The target is a bacterial protein of the DUF507 family, and the sequence used here may be a single domain of it.

Target sequence: MSAAISTVIEPLIRRKIFSTEEEAIRELLRDYILRQVSALQEEIAGFEQKYGMRFQQFSEYLHERSALLEKGDLSPEQRQTLGRAIMREEDDWLDWKAAQELLESWLGLREEVIS

The site lay on a helical stretch of the target, where the nonpolar M87, L94, A98 and L102 were interspersed with the acidic E90, D91 and D95. All structures and outcomes described here came from computation, and none from experiment. The binder was a helical minibinder of 94 residues.

Starting design: SELEEYERKLEEAERRVRELAREASRGAGSEKVRELAEELLEVLESQPAVAERLIKIKKILEKIKRAIKFGLAGYVPEYEERIEELERMLDEIP

Predicted structure:
């Protein structure tokens, strides 16, 4: 354990908030991890509410919409309108995908720390 | 050690990402690309946890690449090639 971490934790032990440095680190990490998980779950729920879909459904939805651009049956105006909408949705898809990956990463760390 | 090699790979990848972001923030003709480059610099400067940094960097690089492909940016063609190289480097980091 680094000297810097010990310096931060020692006052908490002296004040009897935690009984050992290991307990202190574990409890502080648990609290931090839970806060990260909660924030990401809220972000994901926000996307689900915005689109009325789960991530897999949304991914399939975007795939089908992108196929419409590739068909070439659209007028120039229709193509521009659809293209701008898809770009906006793909930005959200990337943010949603990143939130899912971050959540998965934090949940994996929680298992290592808590178990 | 494996930890030392991991850190070396991460430092090199982030150095190259920072270099691209600084160039794009100064020289890109597209406001979208400049905004994404600034966001990338903010991720690198804030120093979030390693896994969080990698995920956010990859996300922003993909957004830049898509902005180039959809013609939304006055871009230098070499950025796409550099981004793809960076993506390969980042994928090698565990």
């Amino acid at each position: 354990m680094s000297a810097a971490i010990s310096t931060v934790i020692e006052p908490l032990i002296r004040r009897k908030i935690f009984s050992t440095e290991e307990e202190a680190i574990r409890e502080l990490l648990r609290d931090y991890i839970l806060r990260q998980v909660s924030a990401l779950q809220e972000e994901i729920a926000g996307f689900e509410q915005k689109y009325g879909m789960r991530f897999q459904q949304f991914s399939e939805y975007l795939h089908e919409r992108s196929a419409l651009l590739e068909k070439g049956d659209l007028s120039p105006e229709q193509r521009q309108t659809l293209g701008r909408a898809i770009m906006r949705e793909e930005d959200d898809w990337l943010d949603w995908k990143a939130a899912q990956e971050l959540l998965e990463s934090w949940l994996g760390l929680r298992e290592e720390v808590i178990s | 050690s494996e930890l030392e090699e991991y850190e070396r790979k991460l430092e090199e990848a982030e150095r190259r990402v920072r270099e691209l972001a600084r160039e794009a923030s100064r020289g890109a003709g597209s406001e979208k690309v400049r905004e994404l480059a600034e966001e990338l610099l903010e991720v690198l400067e804030s120093q979030p946890a390693v896994a969080e940094r990698l995920i956010k960097i990859k996300k922003i690089l993909e957004k830049i690449k898509r902005a180039i492909k959809f013609g939304l940016a006055g871009y230098v063609p070499e950025y796409e090639e550099r981004i793809e190289e960076l993506e390969r480097m980042l994928d090698e980091i565990p």

The binder met the site with its third helix. Its I55 rested against the target's A98 and L102, its E62 against L94 and its F70 against M87. Binder K59 and K63 formed salt bridges to target D95, with K63 also lying along D91 and L94, while binder R66 paired with target E90.

Each mutant was made from, and compared with, the best design up to that point, called the parent sequence. All substitutions were in the binder.

## Mutant 1

E52I/E62N/L72F was a poorer predicted binder than the parent sequence, and it could not be placed reliably on the target. Of the replaced residues, only E62 had held a steady contact, with target L94. The shorter asparagine may have covered that leucine less well, although the nonpolar substitutions at 52 in helix 3 and 72 in the following loop could also have contributed.

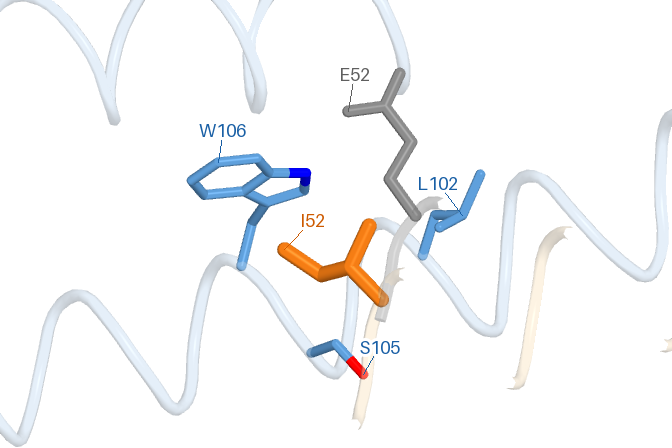
E52I near target L102, S105 and W106, with the old side chain in gray, the new one in orange and target residues in blue. Here and below, any dashes link polar atoms that lie close in one sampled model; the text follows the consensus of the predictions, so the two can differ.

## Mutant 2

K59E/K63R/R66L also gave a poorer predicted binder, with no dependable binding mode. All three original residues had formed salt bridges to the target. K59E put a negative charge where lysine had paired with D95, and R66L removed the partner of E90. Losing charge complementarity probably mattered more than the conservative K63R.

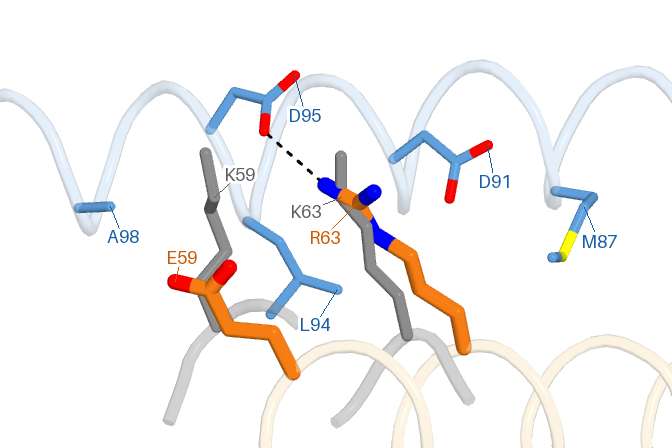
K63R and K59E beside target D91, L94, D95 and A98.

## Mutant 3

With I55R/I60S/E62R, the design was a poorer predicted binder and its placement was uncertain. A long, charged arginine plausibly suited target A98 and L102 less well than isoleucine had. E62R also changed the residue facing target L94, and I60S, which had no steady target contact to lose, may have weakened the binder's own core.

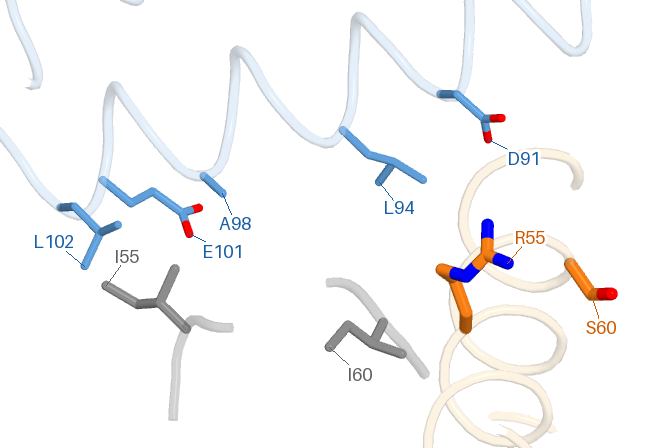
I55R and I60S, overlaid on the parent's pose, near target L94, A98 and L102.

## Mutant 4

E38R/R66K made a poorer predicted binder, again without a trustworthy model of the complex. E38, in helix 2, had not engaged the target steadily, while R66 had paired with target E90. Lysine kept the positive charge there, so the earlier contacts offered no clear explanation.

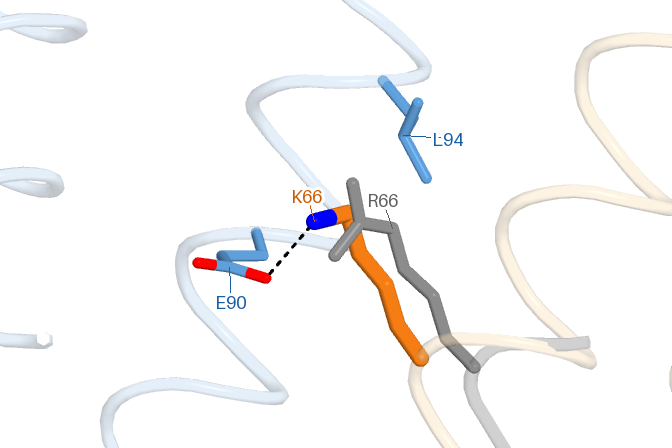
R66K beside target E90 and L94.

## Mutant 5

The E62D/F70K mutant was a poorer predicted binder and found no convincing position on the target. Aspartate shortened the side chain that had reached target L94, and lysine replaced the ring that had covered target M87. Either substitution could have cost nonpolar contact.

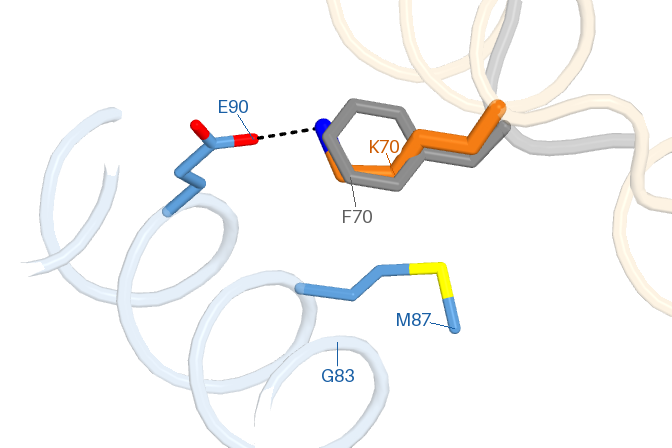
F70K near target G83, M87 and E90.

## Mutant 6

K32S/E62D/L72Y yielded a poorer predicted binder whose docking was likewise unresolved. Neither K32 in helix 2 nor L72 had been a steady part of the interface. E62D, shared with the previous mutant, again came under suspicion for drawing a carboxylate closer to the backbone opposite target L94, but it was never tested alone.

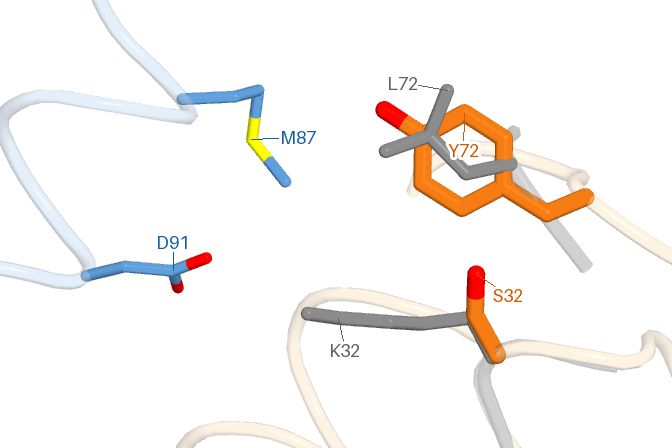
L72Y and K32S, overlaid on the parent's pose, with target M87 and D91.

## Mutant 7

E45R/I55A was another poorer predicted binder, with no reliable arrangement of the two chains. E45, in helix 2, had lacked a steady target partner. The likelier cause was I55A, since a lone methyl group could fill little of the space that isoleucine had occupied against target A98 and L102.

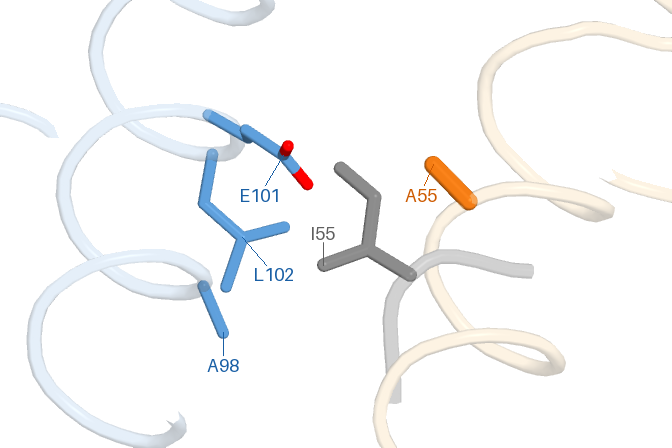
I55A, overlaid on the parent's pose, facing target A98, E101 and L102.

## Mutant 8

I55V/E62K/R66K was a far better predicted binder and became the parent sequence. The binder shifted on the target, with V55 still against A98 and L102 and K62 still against L94. Where R66 had paired with E90, K66 lay along target M87 and E90, hydrogen-bonded to the backbone of M87 and formed a salt bridge with D91.

In this pose, binder E52 touched target L102 and W106 and hydrogen-bonded to the tryptophan, while binder K32 paired with D91. Reversing the charge at 62 plausibly suited the acidic surface. R66K had also been in mutant 4, so its value seemed to depend on the accompanying substitutions, and none of the three could take sole credit.

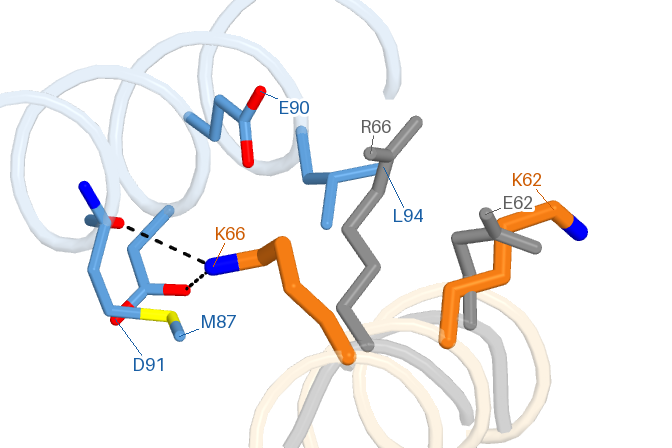
R66K and E62K with target M87, E90, D91 and L94.

## Mutant 9

E52D/K56L/K62L was about as good a predicted binder as the parent sequence, which was kept. D52 retained the hydrogen bond to target W106 and the contact with L102, but no longer nestled against the tryptophan. L56 sat against L102, which K56 had only grazed. L62 maintained the contact with target L94, joined there by binder K59, suggesting that position 62 could serve without a positive charge.

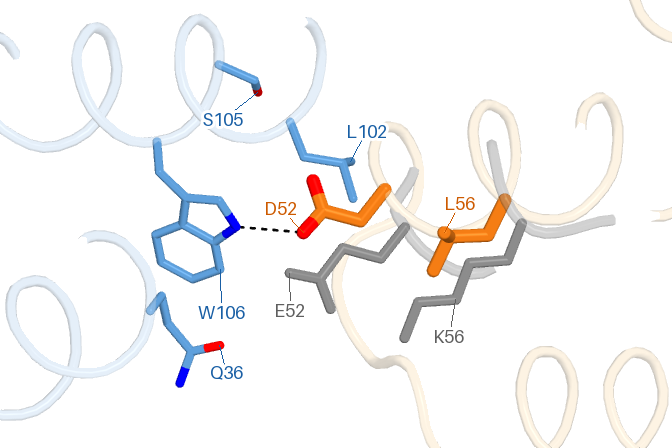
E52D and K56L near target L102, S105 and W106.

## Mutant 10

E52K/K66E/A67F produced a far poorer predicted binder that could not be docked with confidence. K52 could not accept a hydrogen bond from target W106 as glutamate could, and E66 brought a negative charge toward target E90 and D91. Phenylalanine also added bulk where A67 had just brushed target M87. Any of these could have disrupted the interface.

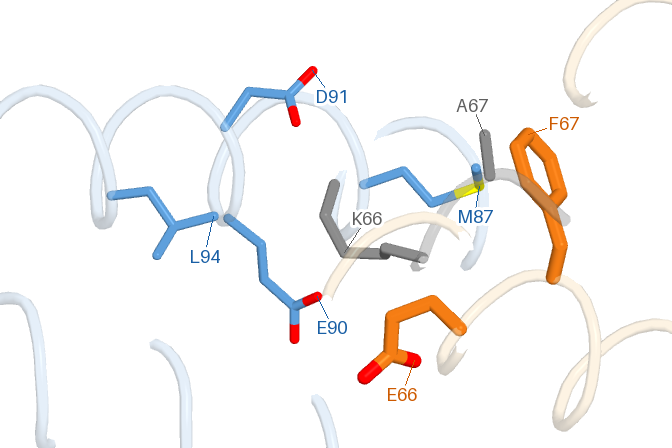
K66E and A67F beside target M87, E90, D91 and L94.

## Mutant 11

E52M/K66S, too, was a far poorer predicted binder, with no settled pose. Methionine lacked the carboxylate that had hydrogen-bonded to target W106, and serine had neither the reach nor the charge to replace K66 at target M87 and D91. The mutant probably lost polar anchors at both ends of the interface together.

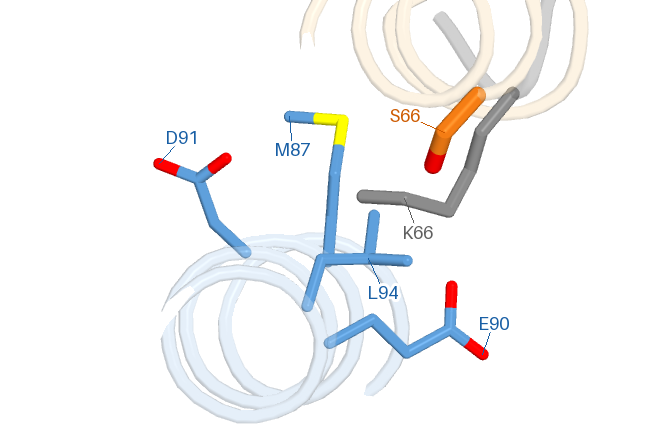
K66S near target M87, E90, D91 and L94.

## Mutant 12

K32H/K66Y/A67I resulted in a far poorer predicted binder. The salt bridges from K32 and K66 to target D91 disappeared, and neither H32 nor I67 held a steady contact. The binder moved, with Y66 hydrogen-bonding to the target's S66 and lying against its L69, I86 and M87.

Binder K58 and K59 gained contact with target L94, and K59 with D91, but V55 left A98 and L102, and E52 left L102. The new contacts apparently did not make up for those lost.

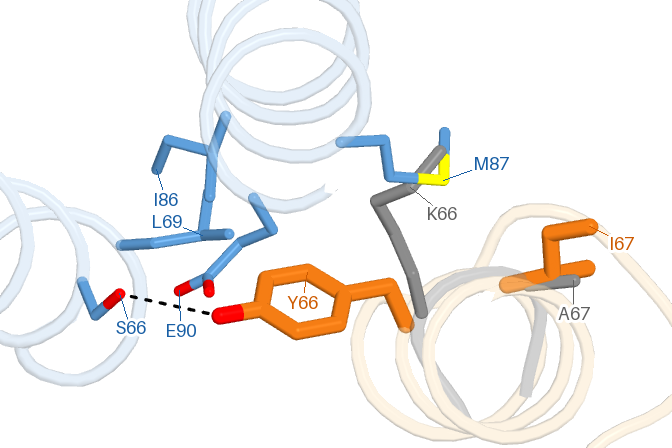
K66Y and A67I, with the parent binder overlaid on the new pose, near target S66, L69, I86 and M87.

## Mutant 13

E35K/A49G/I57V proved a better predicted binder and was carried forward. The substitutions lay in helix 2, the loop after it and helix 3, and none touched the target steadily before or after. Elsewhere, binder K32 gained contact with target M87, and binder F70 with R84. The effect was presumably indirect, perhaps from a small adjustment of the helices or from added positive charge facing an acidic target.

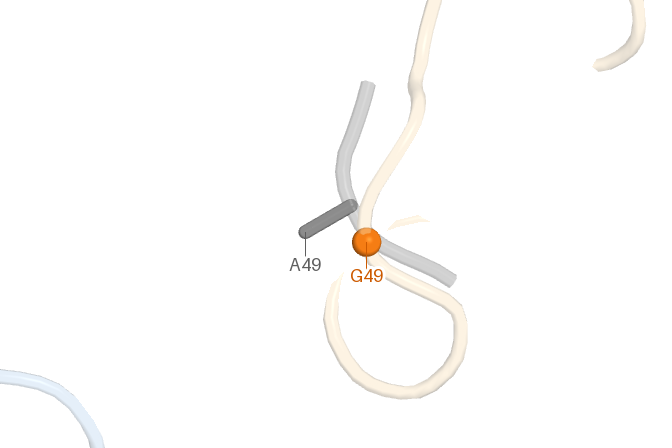
A49G, with no target residue close enough to be drawn.

## Mutant 14

Q47E/A51K was a better predicted binder and took over as the parent sequence. Loop position 47 had no steady target contact as either residue. Near the start of helix 3, K51 reached target S105, which alanine had not. This extension of the interface was the likelier source of the gain, though it was not separated from Q47E.

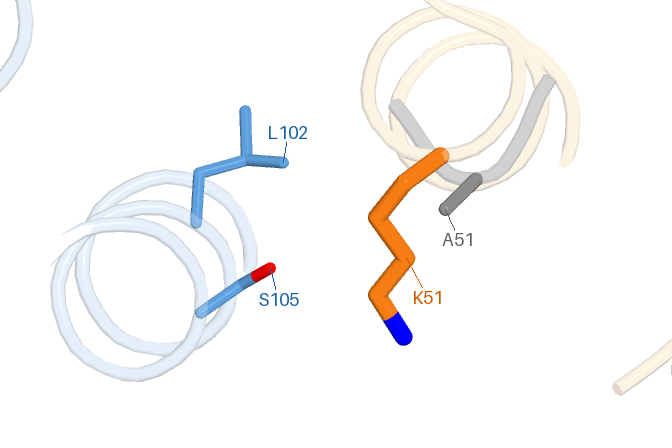
A51K beside target L102 and S105.

## Mutant 15

K66G/F70I gave a poorer predicted binder. G66 kept none of the lysine's contacts with target M87, E90 and D91, and glycine may also have loosened the helix. I70 still touched target M87 but did not extend to G83 as the phenylalanine had. Both losses plausibly weakened this end of the interface.

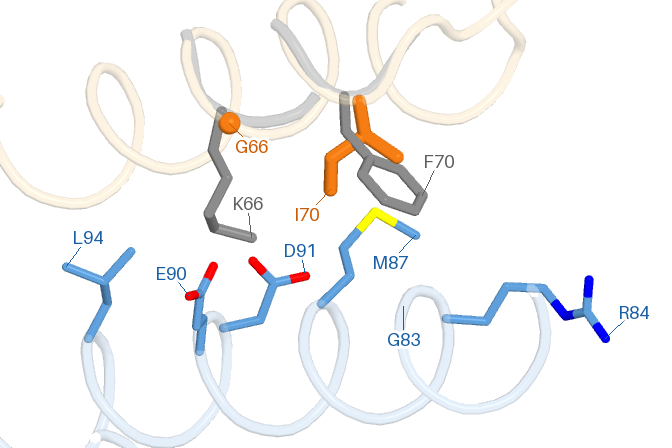
K66G and F70I with target G83, M87, E90 and D91.

## Mutant 16

With E52R/K59V/K63N, the result was a far poorer predicted binder and no credible placement. Valine and asparagine could not replace the salt bridges from K59 and K63 to target D95, and they offered less length to lie along D91, L94 and A98. E52R also removed the hydrogen-bond acceptor facing target W106. How much each loss mattered remained unclear.

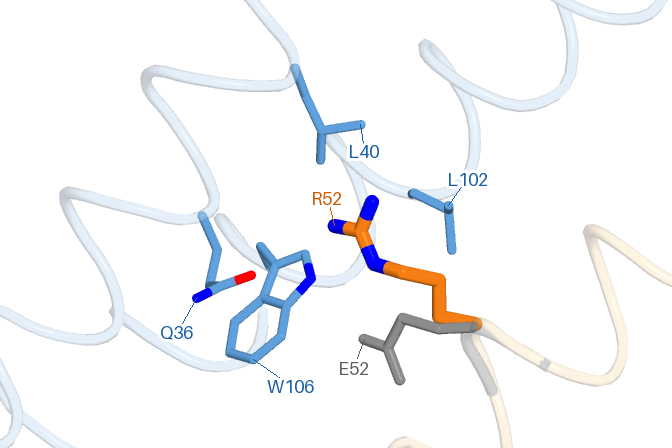
E52R, overlaid on the parent's pose, near target L40, L102 and W106.

## Mutant 17

A73G/E87L was neither a better nor a poorer predicted binder, and the parent sequence stayed. Binder positions 73, in a loop, and 87, in helix 4, made no steady target contact before or after, consistent with the lack of effect.

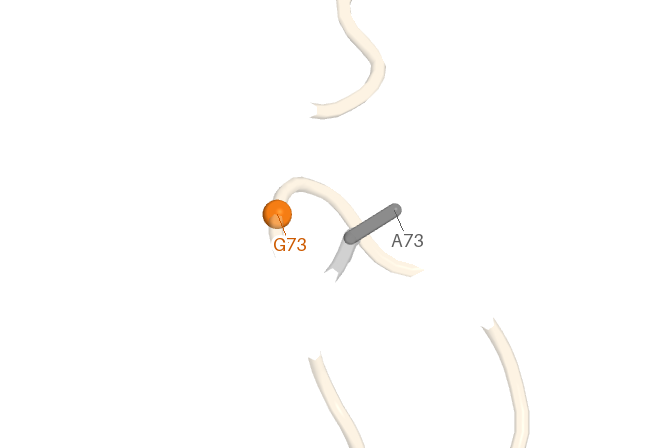
A73G, with no target residue near enough to be shown.

## Mutant 18

A28P/L72E was a comparable predicted binder and was not carried forward. Both substitutions were in loops, and position 28 had no steady target partner in either form. E72 gave up the leucine's faint contact with target M87, and binder K59 lost touch with target A98. Neither contact seemed essential.

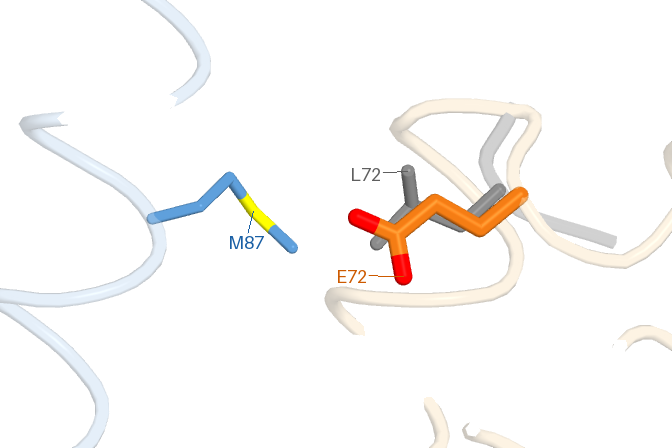
L72E near target M87.

## Mutant 19

K66R/A67E was a poorer predicted binder. R66 kept the hydrogen bond to the backbone of target M87 and formed salt bridges with both E90 and D91, but it no longer lay snugly against M87. E67, like alanine, only skimmed that methionine. Binder K56 gained contact with target L102, while K51 lost S105. Arginine may have fitted less well, or E67 may have been unfavorable near the target's acids, but the extra salt bridge brought no net benefit.

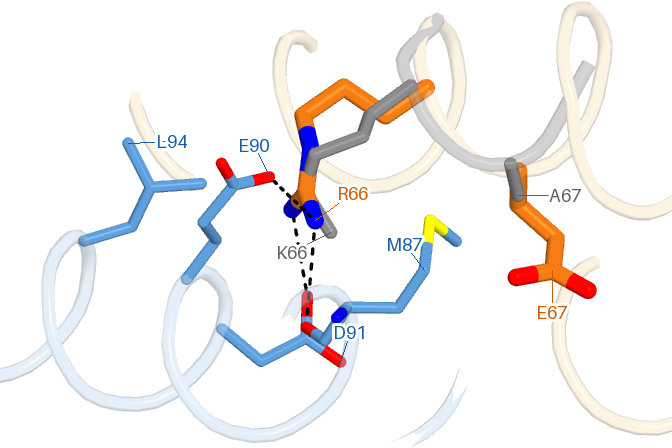
K66R and A67E beside target M87, E90, D91 and L94.

## The final design

Mutant 14 was the best design overall. It carried E35K/Q47E/A49G/A51K/I55V/I57V/E62K/R66K and was a far better predicted binder than the starting design, with a confidently modelled interface.

Final sequence: SELEEYERKLEEAERRVRELAREASRGAGSEKVRKLAEELLEVLESEPGVKERLVKVKKILKKIKKAIKFGLAGYVPEYEERIEELERMLDEIP

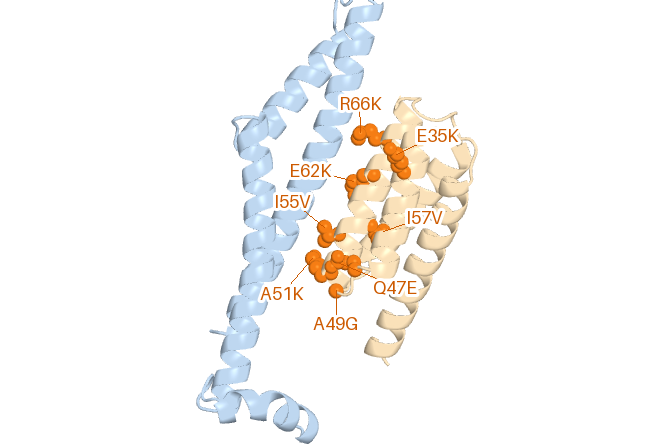
The whole final complex, with the target in pale blue, the binder in pale orange and side chains that differ from the start as orange spheres.

The predictions favored a binder helix running along the target from G83 to W106, with lysines facing the acidic residues. Binder K59 and K63 paired with target D95, and K32 and K66 with D91. Lysine probably suited this surface because its hydrocarbon stem could also lie against neighbors such as M87, L94 and A98. At 66, where it also bonded to the backbone of M87, every mutant that replaced it was a poorer predicted binder, although each carried other substitutions.

Toward one end, the predictions favored an acidic residue at 52 for target W106, a modest branched side chain such as valine at 55 for A98 and L102, and lysine at 51 to reach S105. In the middle, lysine or leucine at 62 covered L94. At the other end, phenylalanine at 70 spanned G83 and M87.

The substitutions to avoid, on the evidence of these combined mutants, were those that removed the positive charge at 59, 63 or 66, or the carboxylate at 52. Alanine or arginine at 55, short polar residues at 62, larger residues at 67 and loss of the ring at 70 also appeared only in poorer predicted binders.